Changes to a minibinder against a PRC-barrel domain-containing protein

The target is a PRC-barrel domain-containing protein.

Target sequence: MGFEAENIRDWLGKKVVDPSGSKIGDLEAVYYDTATDEPAFVTVTTGMFSGKRLVFVPLHGATVHPDHVKVTVDKDLAKDAPSIDTDGELPASDEPAIFEHYGIPAAPGTGRRLARR

Starting binder sequence: SLDEVLKRPVKSAEEFVEILERYGGKDPDFIERFFRRNGVPHMRLNPDSVLFKFKGEWYLVRIKEQ

This is the structural model for those sequences.
Amino acid sequence: MGFEAENIRDWLGKKVVDPSGSKIGDLEAVYYDTATDEPAFVTVTTGMFSGKRLVFVPLHGATVHPDHVKVTVDKDLAKDAPSIDTDGELPASDEPAIFEHYGIPAAPGTGRRLARR
Amino acid sequence: SLDEVLKRPVKSAEEFVEILERYGGKDPDFIERFFRRNGVPHMRLNPDSVLFKFKGEWYLVRIKEQ
């Protein structure tokens, strides 16, 4: 018995599911806390066709499998989360809504708190 | 013994994984202790896995099922 390891770049494109196994969407990118440089959120592609959006979903407590990532938030909560266009950027001014949506305490600091690699 | 391995700096992400595969058993707490001792940025993702940073890249390491 030992350990398995993978670069988190390999998460890109995995199916993202909620705790019941219901699909939320496909993993698009990892967002990092700029204060700690730790992975904090993923963006998940949701919707169809011209209605596609990237929703922010917390990574805390997630389990990673070869073909999917199971997050700790329910599908309905994730689908109501703040989102951006598929080619958009996350403005720093939109970050508080993400933290508030999931009930995550805002850390003290100035400027941008979330960044993609 | 891991004491002898831990006396040397780890040079690469592959070496970290090799050490974990060779010595680590089924204990994620060992993984965190190893990273802490070597000054490797890390965070527990869930009870069975740890994220760690090496040379600008983040890696997930978890208990191998078998």

All structures here are computed rather than measured, so every effect on binding should be read as a prediction.

1. With the starting binder as the reference, glycine 24 changes to tryptophan and lysine 64 to serine. Predicted affinity stays about level. Binder Trp24 rests against target Phe3, which the glycine only grazed, but Ser64 gives up the lysine's backbone hydrogen bond to target Gly2 and its contacts from Gly2 through Glu4. Binder Ile31 also leaves target Phe3. Gains and losses may cancel, and neither change is kept.

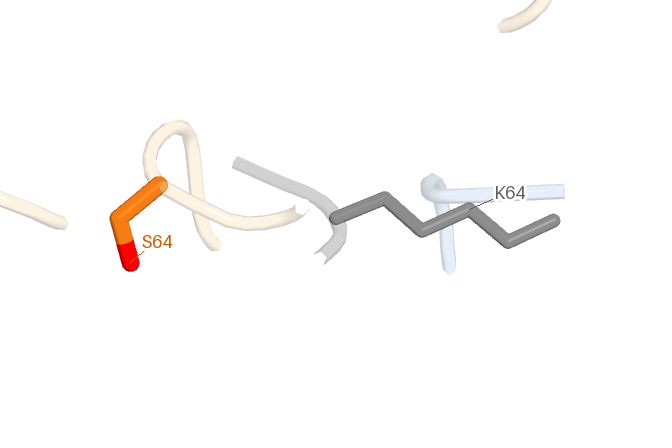
Lysine 64 to serine, with the old binder overlaid on the new pose and no target residue near enough to draw; close-ups show old side chains in gray, new ones in orange and target residues in blue. Dashes in these pictures mark polar contacts in a single prediction; the text counts only contacts that most of the models share.

2. Changing methionine 43 to arginine brings a predicted gain. The methionine lies against target Glu38, and the arginine keeps that contact while adding a salt bridge. A long, positive side chain appears to suit this acidic spot, even though binder Arg62 loses its salt bridge to target Glu6. This mutant becomes the reference.

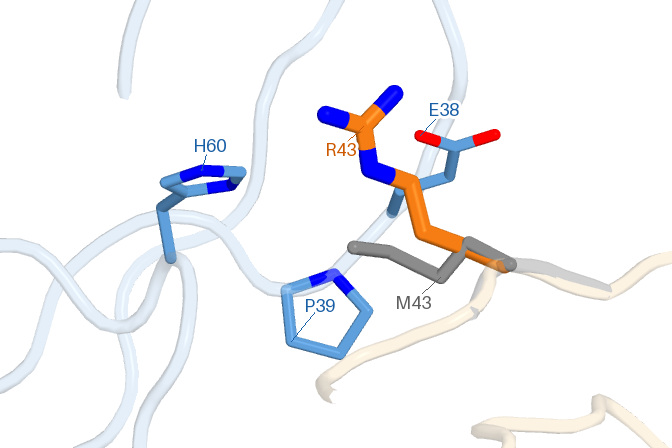
Methionine 43 to arginine, beside target Glu38, Pro39 and His60.

3. Valine 40 to isoleucine is predicted to be harmless, with no real benefit. Neither side chain at this loop position makes lasting contact with the target, so the extra carbon probably has nothing to engage. The reference stands.

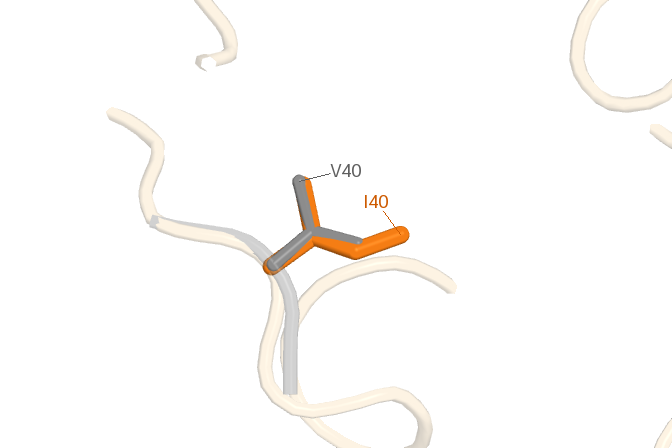
Valine 40 to isoleucine, with no target residue close enough to show.

4. This mutant changes glutamate 57 to asparagine and lysine 64 to arginine, and is predicted to bind about as well as the reference. The hydrogen bond from binder position 57, in the third strand, moves from target Asn7 to Arg9. Binder Arg64 keeps the backbone bond to target Gly2 and the contact with Glu4, but no longer lies against Gly2 and Phe3. Similar polar contacts seem to serve equally well, and the changes are dropped.

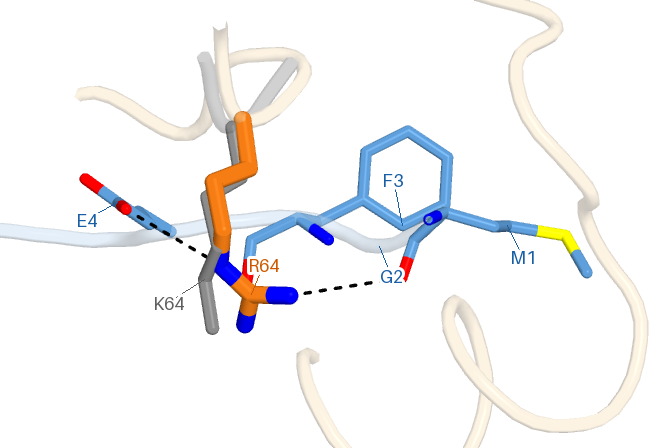
Lysine 64 to arginine, with target Met1, Gly2, Phe3 and Glu4.

5. With leucine 45 changed to glutamine and tryptophan 58 to asparagine, predicted affinity falls. In the binder's first strand, Gln45 hydrogen-bonds to the backbone of target Leu59 and Ala62, replacing the leucine's nonpolar contacts there and its backbone bond to Gly61. In the third strand, Asn58 still reaches target Ile8 and Tyr32 but not Asp37, Glu38 or Pro39. The new polar bonds apparently cannot replace the lost hydrophobic surface, though either change could be responsible. Neither is kept.

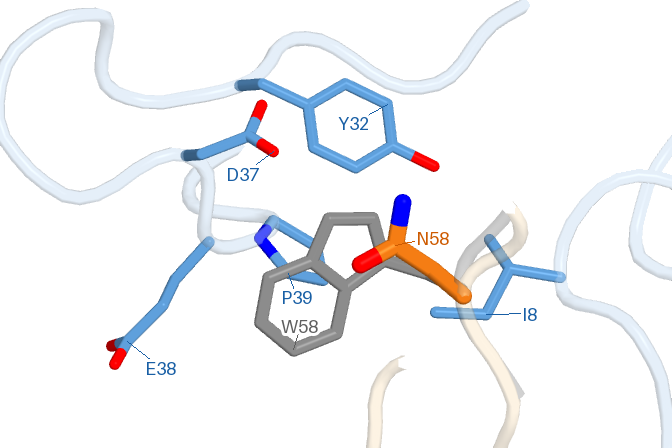
Tryptophan 58 to asparagine, with target Ile8, Tyr32, Asp37, Glu38 and Pro39.

6. Glycine 24 to serine, together with isoleucine 31 to lysine, is predicted to be harmful. Ile31, in the binder's third helix, sits against target Phe3, whereas neither new residue holds a contact with the target. Binder Arg62 also loses its backbone bond and salt bridge to target Glu4, and binder Lys64 its backbone bond to target Gly2. Polar groups beside the phenyl ring may unsettle the target's whole N-terminal stretch. The reference is unchanged.

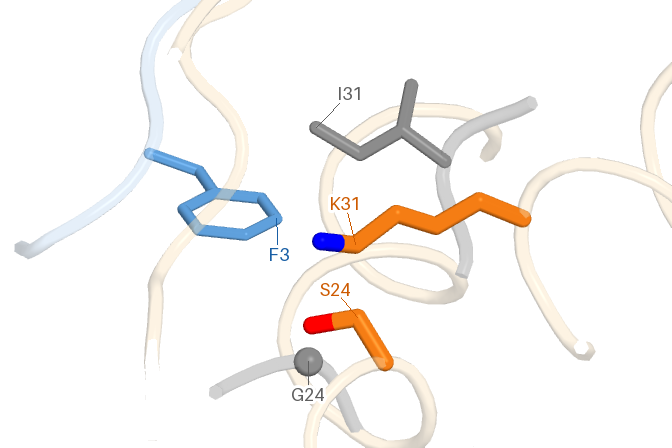
Isoleucine 31 to lysine and glycine 24 to serine, with target Phe3.

7. Valine 61 to isoleucine leaves predicted affinity essentially where it is. Both are branched, nonpolar residues suited to a strand, and both touch target Phe3. The larger one finds no new partner, and valine stays.

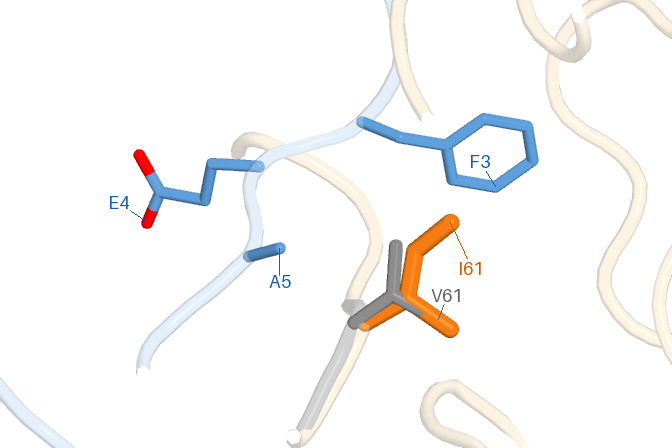
Valine 61 to isoleucine, near target Phe3, Glu4 and Ala5.

8. Changing tryptophan 58 to serine gives a large predicted loss. Serine retains the backbone bond to target Ile8 and contact with Ile8 and Tyr32, but loses the tryptophan's reach across target Asp37, Glu38 and Pro39 and its hydrogen bond to the Asp37 backbone. Binder Leu45 and Asn46 also lose contacts around target Leu59 and Gly61. This lone change suggests that the broad indole ring both covers its own site and helps seat the first strand. The reference keeps its tryptophan.

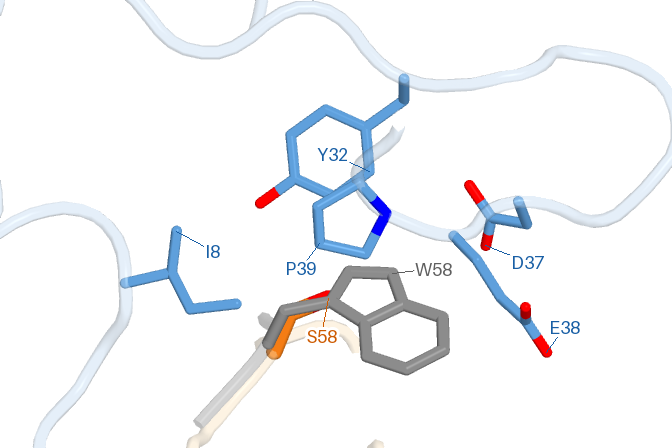
Tryptophan 58 to serine, with target Ile8, Tyr32, Asp37, Glu38 and Pro39.

9. When tyrosine 59 changes to phenylalanine and leucine 60 to serine, predicted affinity falls sharply. Binder Phe59 preserves the tyrosine's contacts with target Glu6 and Asn7. Binder Ser60 keeps the backbone bond to target Glu6, still touches Trp11 and Val64, and adds a hydrogen bond to Trp11, while further bonds form elsewhere to target Thr63 and Val64. The contacts alone do not explain the fall. A small polar residue may fill the leucine's hydrophobic site poorly, but the two changes are not tested separately. Both are discarded.

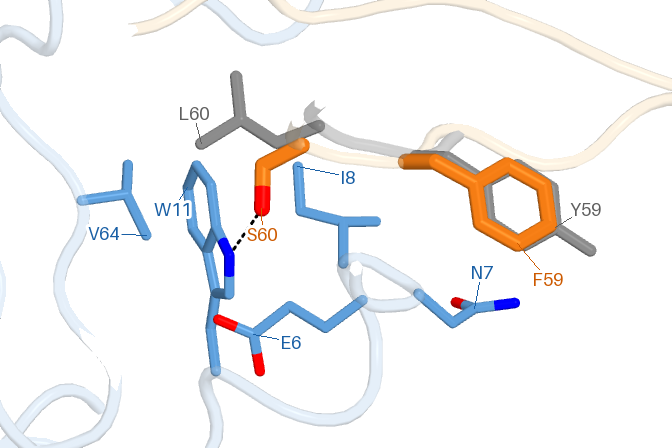
Leucine 60 to serine and tyrosine 59 to phenylalanine, with target Glu6, Asn7, Ile8, Trp11 and Val64.

10. The mutant combining glutamate 21 to arginine with leucine 45 to isoleucine is predicted to bind worse. In the binder's second helix, Arg21 trades close contact with target Phe3 for a hydrogen bond to its backbone. Binder Ile45 holds the backbone bond to target Gly61 but loses touch with Leu59 and Ala62. Leucine's shape may matter here as well as its hydrophobicity, although the arginine could share the blame. The reference stands.

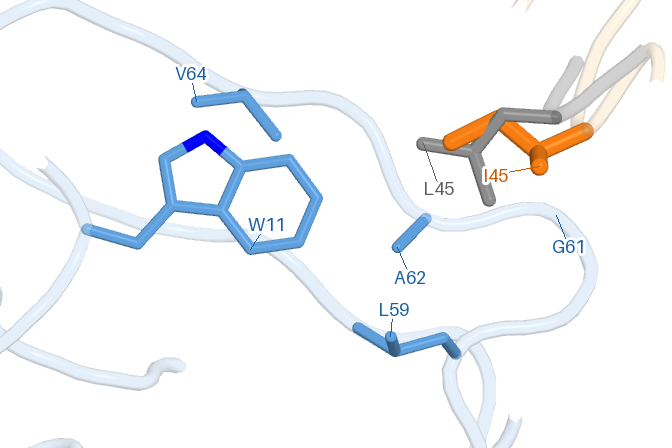
Leucine 45 to isoleucine, with target Trp11, Leu59, Gly61, Ala62 and Val64.

11. With phenylalanine 34 changed to valine and isoleucine 63 to proline, predicted affinity rises. Binder position 34, in the third helix, has no lasting target contact before or after, and Pro63, at the end of the third strand, meets target Phe3 as the isoleucine does. The differences lie nearby: binder Val17 gains target Ala5 and binder Lys26 gains target Gly2 and Phe3, while binder Leu20 leaves that phenylalanine. The pair may resettle the binder around the target's N-terminus, and neither change can be credited alone. Both enter the reference.

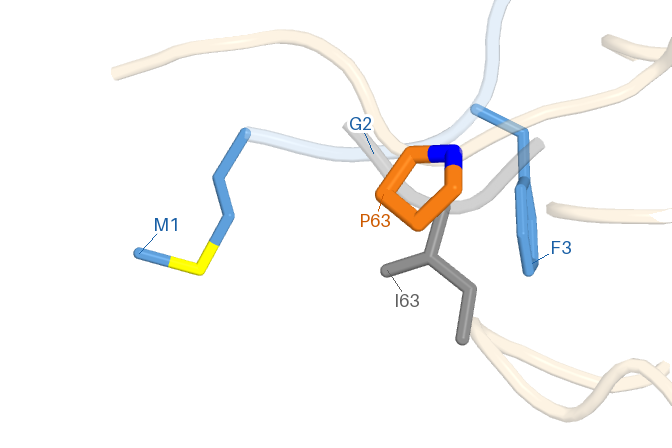
Isoleucine 63 to proline, beside target Met1, Gly2 and Phe3.

12. Valine 10 to proline plus alanine 13 to proline is predicted to be neutral. Binder position 10, in a loop, stays off the interface, and position 13, in the second helix, only brushes target Ala5 with either side chain. Binder Val17 loses its contact with that alanine. This mutant is not carried forward.

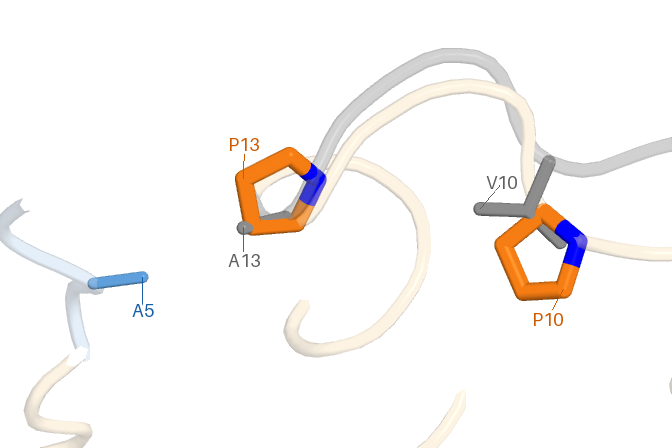
Alanine 13 to proline and valine 10 to proline, with target Ala5.

13. Leucine 60 to threonine is predicted to be very harmful. Threonine maintains the backbone bond to target Glu6 and the contact with Trp11, but falls short of Val64. Binder Arg62 and Glu65 also lose contact with target His65 and Pro66, respectively. Together with the serine in mutant 9, this suggests that the site needs a nonpolar side chain large enough to fill the space between target Trp11 and Val64. Leucine stays.

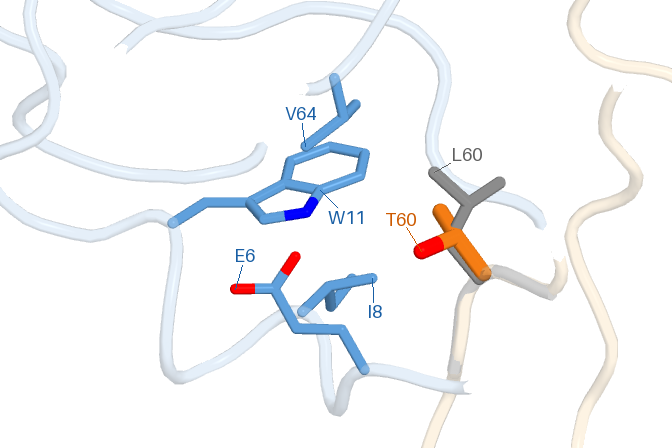
Leucine 60 to threonine, with target Glu6, Ile8, Trp11 and Val64.

14. Changing asparagine 46 to glutamine and tyrosine 59 to glutamine produces a large predicted loss. Binder Gln46 hydrogen-bonds to target Gly61 and Thr63 instead of Ala62, and its neighbor Leu45 loses both contact with target Leu59 and the backbone bond to Gly61. Binder Gln59 bonds to the backbone of target Asn7 but no longer covers Glu6. The longer amide may displace the first strand, the aromatic ring may be missed, or both. Neither change is kept.

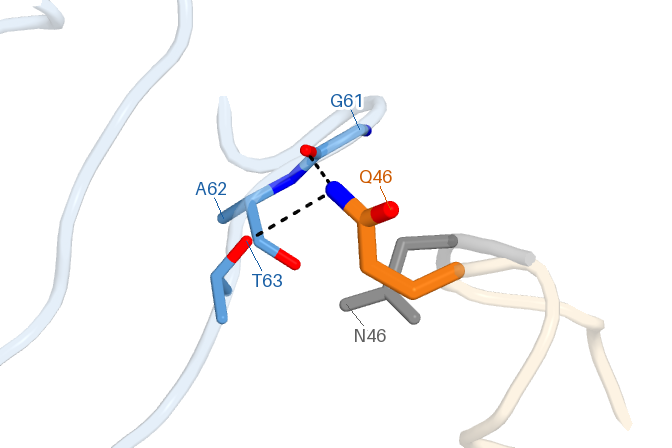
Asparagine 46 to glutamine, with target Gly61, Ala62 and Thr63.

15. Valine 10 to proline, now on its own, is predicted to be helpful. The position still makes no lasting target contact, and the only addition is a distant one, between binder Glu65 and target His65. Direct contacts therefore explain little, though proline may stiffen the loop. The comparison with mutant 12 suggests that proline at position 13 offsets the benefit. This mutant becomes the reference.

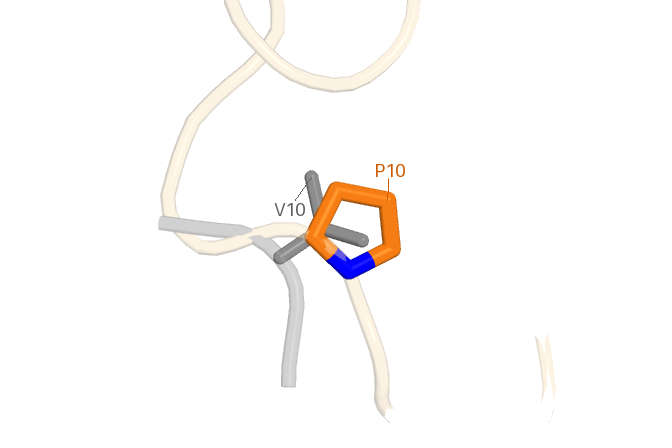
Valine 10 to proline, with no target residue within drawing range.

16. Valine 61 to isoleucine, made in the updated reference, again has little predicted effect. Contact with target Phe3 persists, while binder Arg62 slips away from target His65. As in mutant 7, extra bulk seems to offer nothing, and valine is retained.

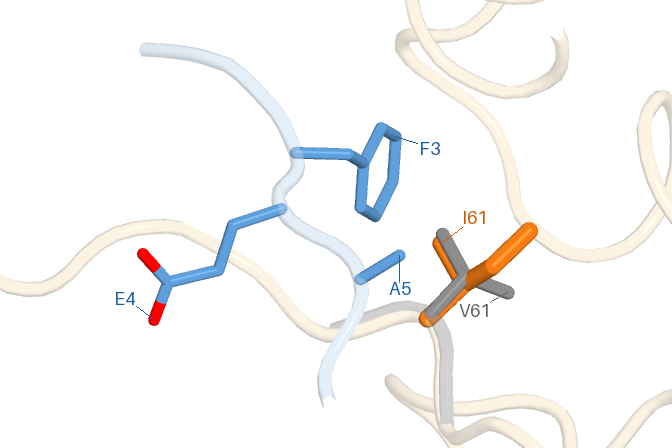
Valine 61 to isoleucine, alongside target Phe3, Glu4 and Ala5.

17. After changing lysine 26 to arginine and glutamate 57 to alanine, predicted affinity holds about steady. Binder Arg26, in a loop, stays on target Phe3 and shifts from Gly2 to Met1, bonding to its backbone. Binder Ala57 gives up the hydrogen bond to target Asn7 and the salt bridge to Arg9. Either those polar contacts are worth little or the arginine compensates. The reference stands.

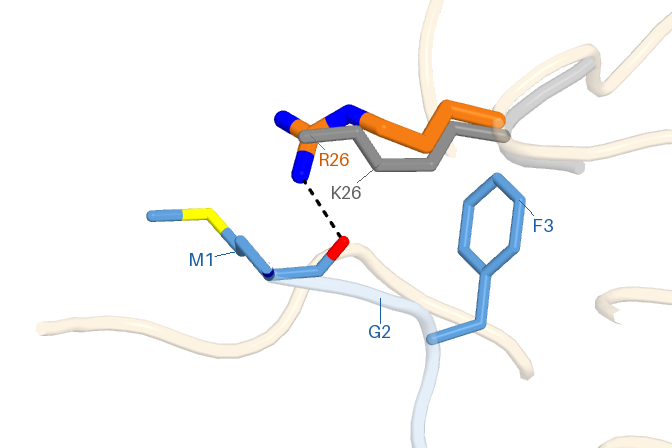
Lysine 26 to arginine, with target Met1, Gly2 and Phe3.

The best design overall is mutant 15, which carries valine 10 to proline, phenylalanine 34 to valine, methionine 43 to arginine and isoleucine 63 to proline. It is predicted to bind far better than the starting binder, and its interface is modeled with confidence.

Final binder sequence: SLDEVLKRPPKSAEEFVEILERYGGKDPDFIERVFRRNGVPHRRLNPDSVLFKFKGEWYLVRPKEQ

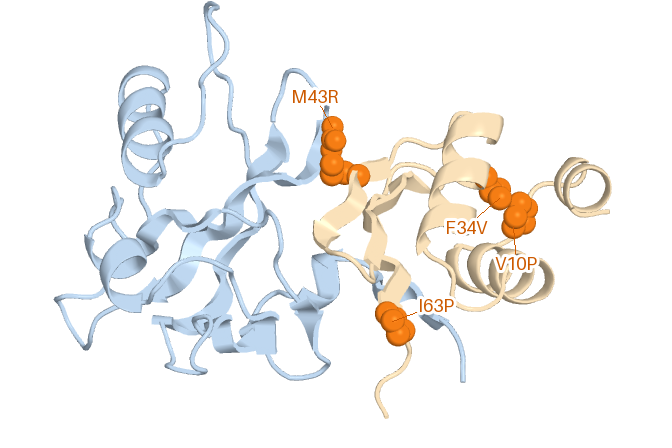
The whole final complex, with the target in pale blue, the binder in pale orange and the side chains that differ from the start as orange spheres.

Against this target, the predictions favor a binder whose third strand and following loop pair with the target's N-terminal backbone, linking binder positions 58, 60, 62 and 64 to target Ile8, Glu6, Glu4 and Gly2. The clearest side-chain preferences are a large aromatic at binder position 58, where tryptophan spans target Ile8, Tyr32 and Asp37 through Pro39, and leucine at position 60, against target Trp11 and Val64. Small polar replacements at either position are predicted to be costly even when the backbone bond survives. Arginine at binder position 43 is favored opposite target Glu38.

With less certainty, because the evidence comes from paired changes, the predictions favor keeping binder Leu45 and Asn46 against the target loop from Leu59 to Ala62, and binder Tyr59 over target Glu6 and Asn7. They also favor nonpolar surroundings for target Phe3, supplied by binder Val17, Pro28, Ile31, Val61 and Pro63, so a charge at position 31 is best avoided. Binder Pro63 is favored in combination with Val34, and Pro10 is favored away from the interface when Ala13 is left in place. Binder positions 40, 57, 61 and 64 appear tolerant of the changes tried. The main thing to avoid is trading well-fitted hydrophobic contact for extra hydrogen bonds, an exchange that repeatedly accompanies a predicted loss.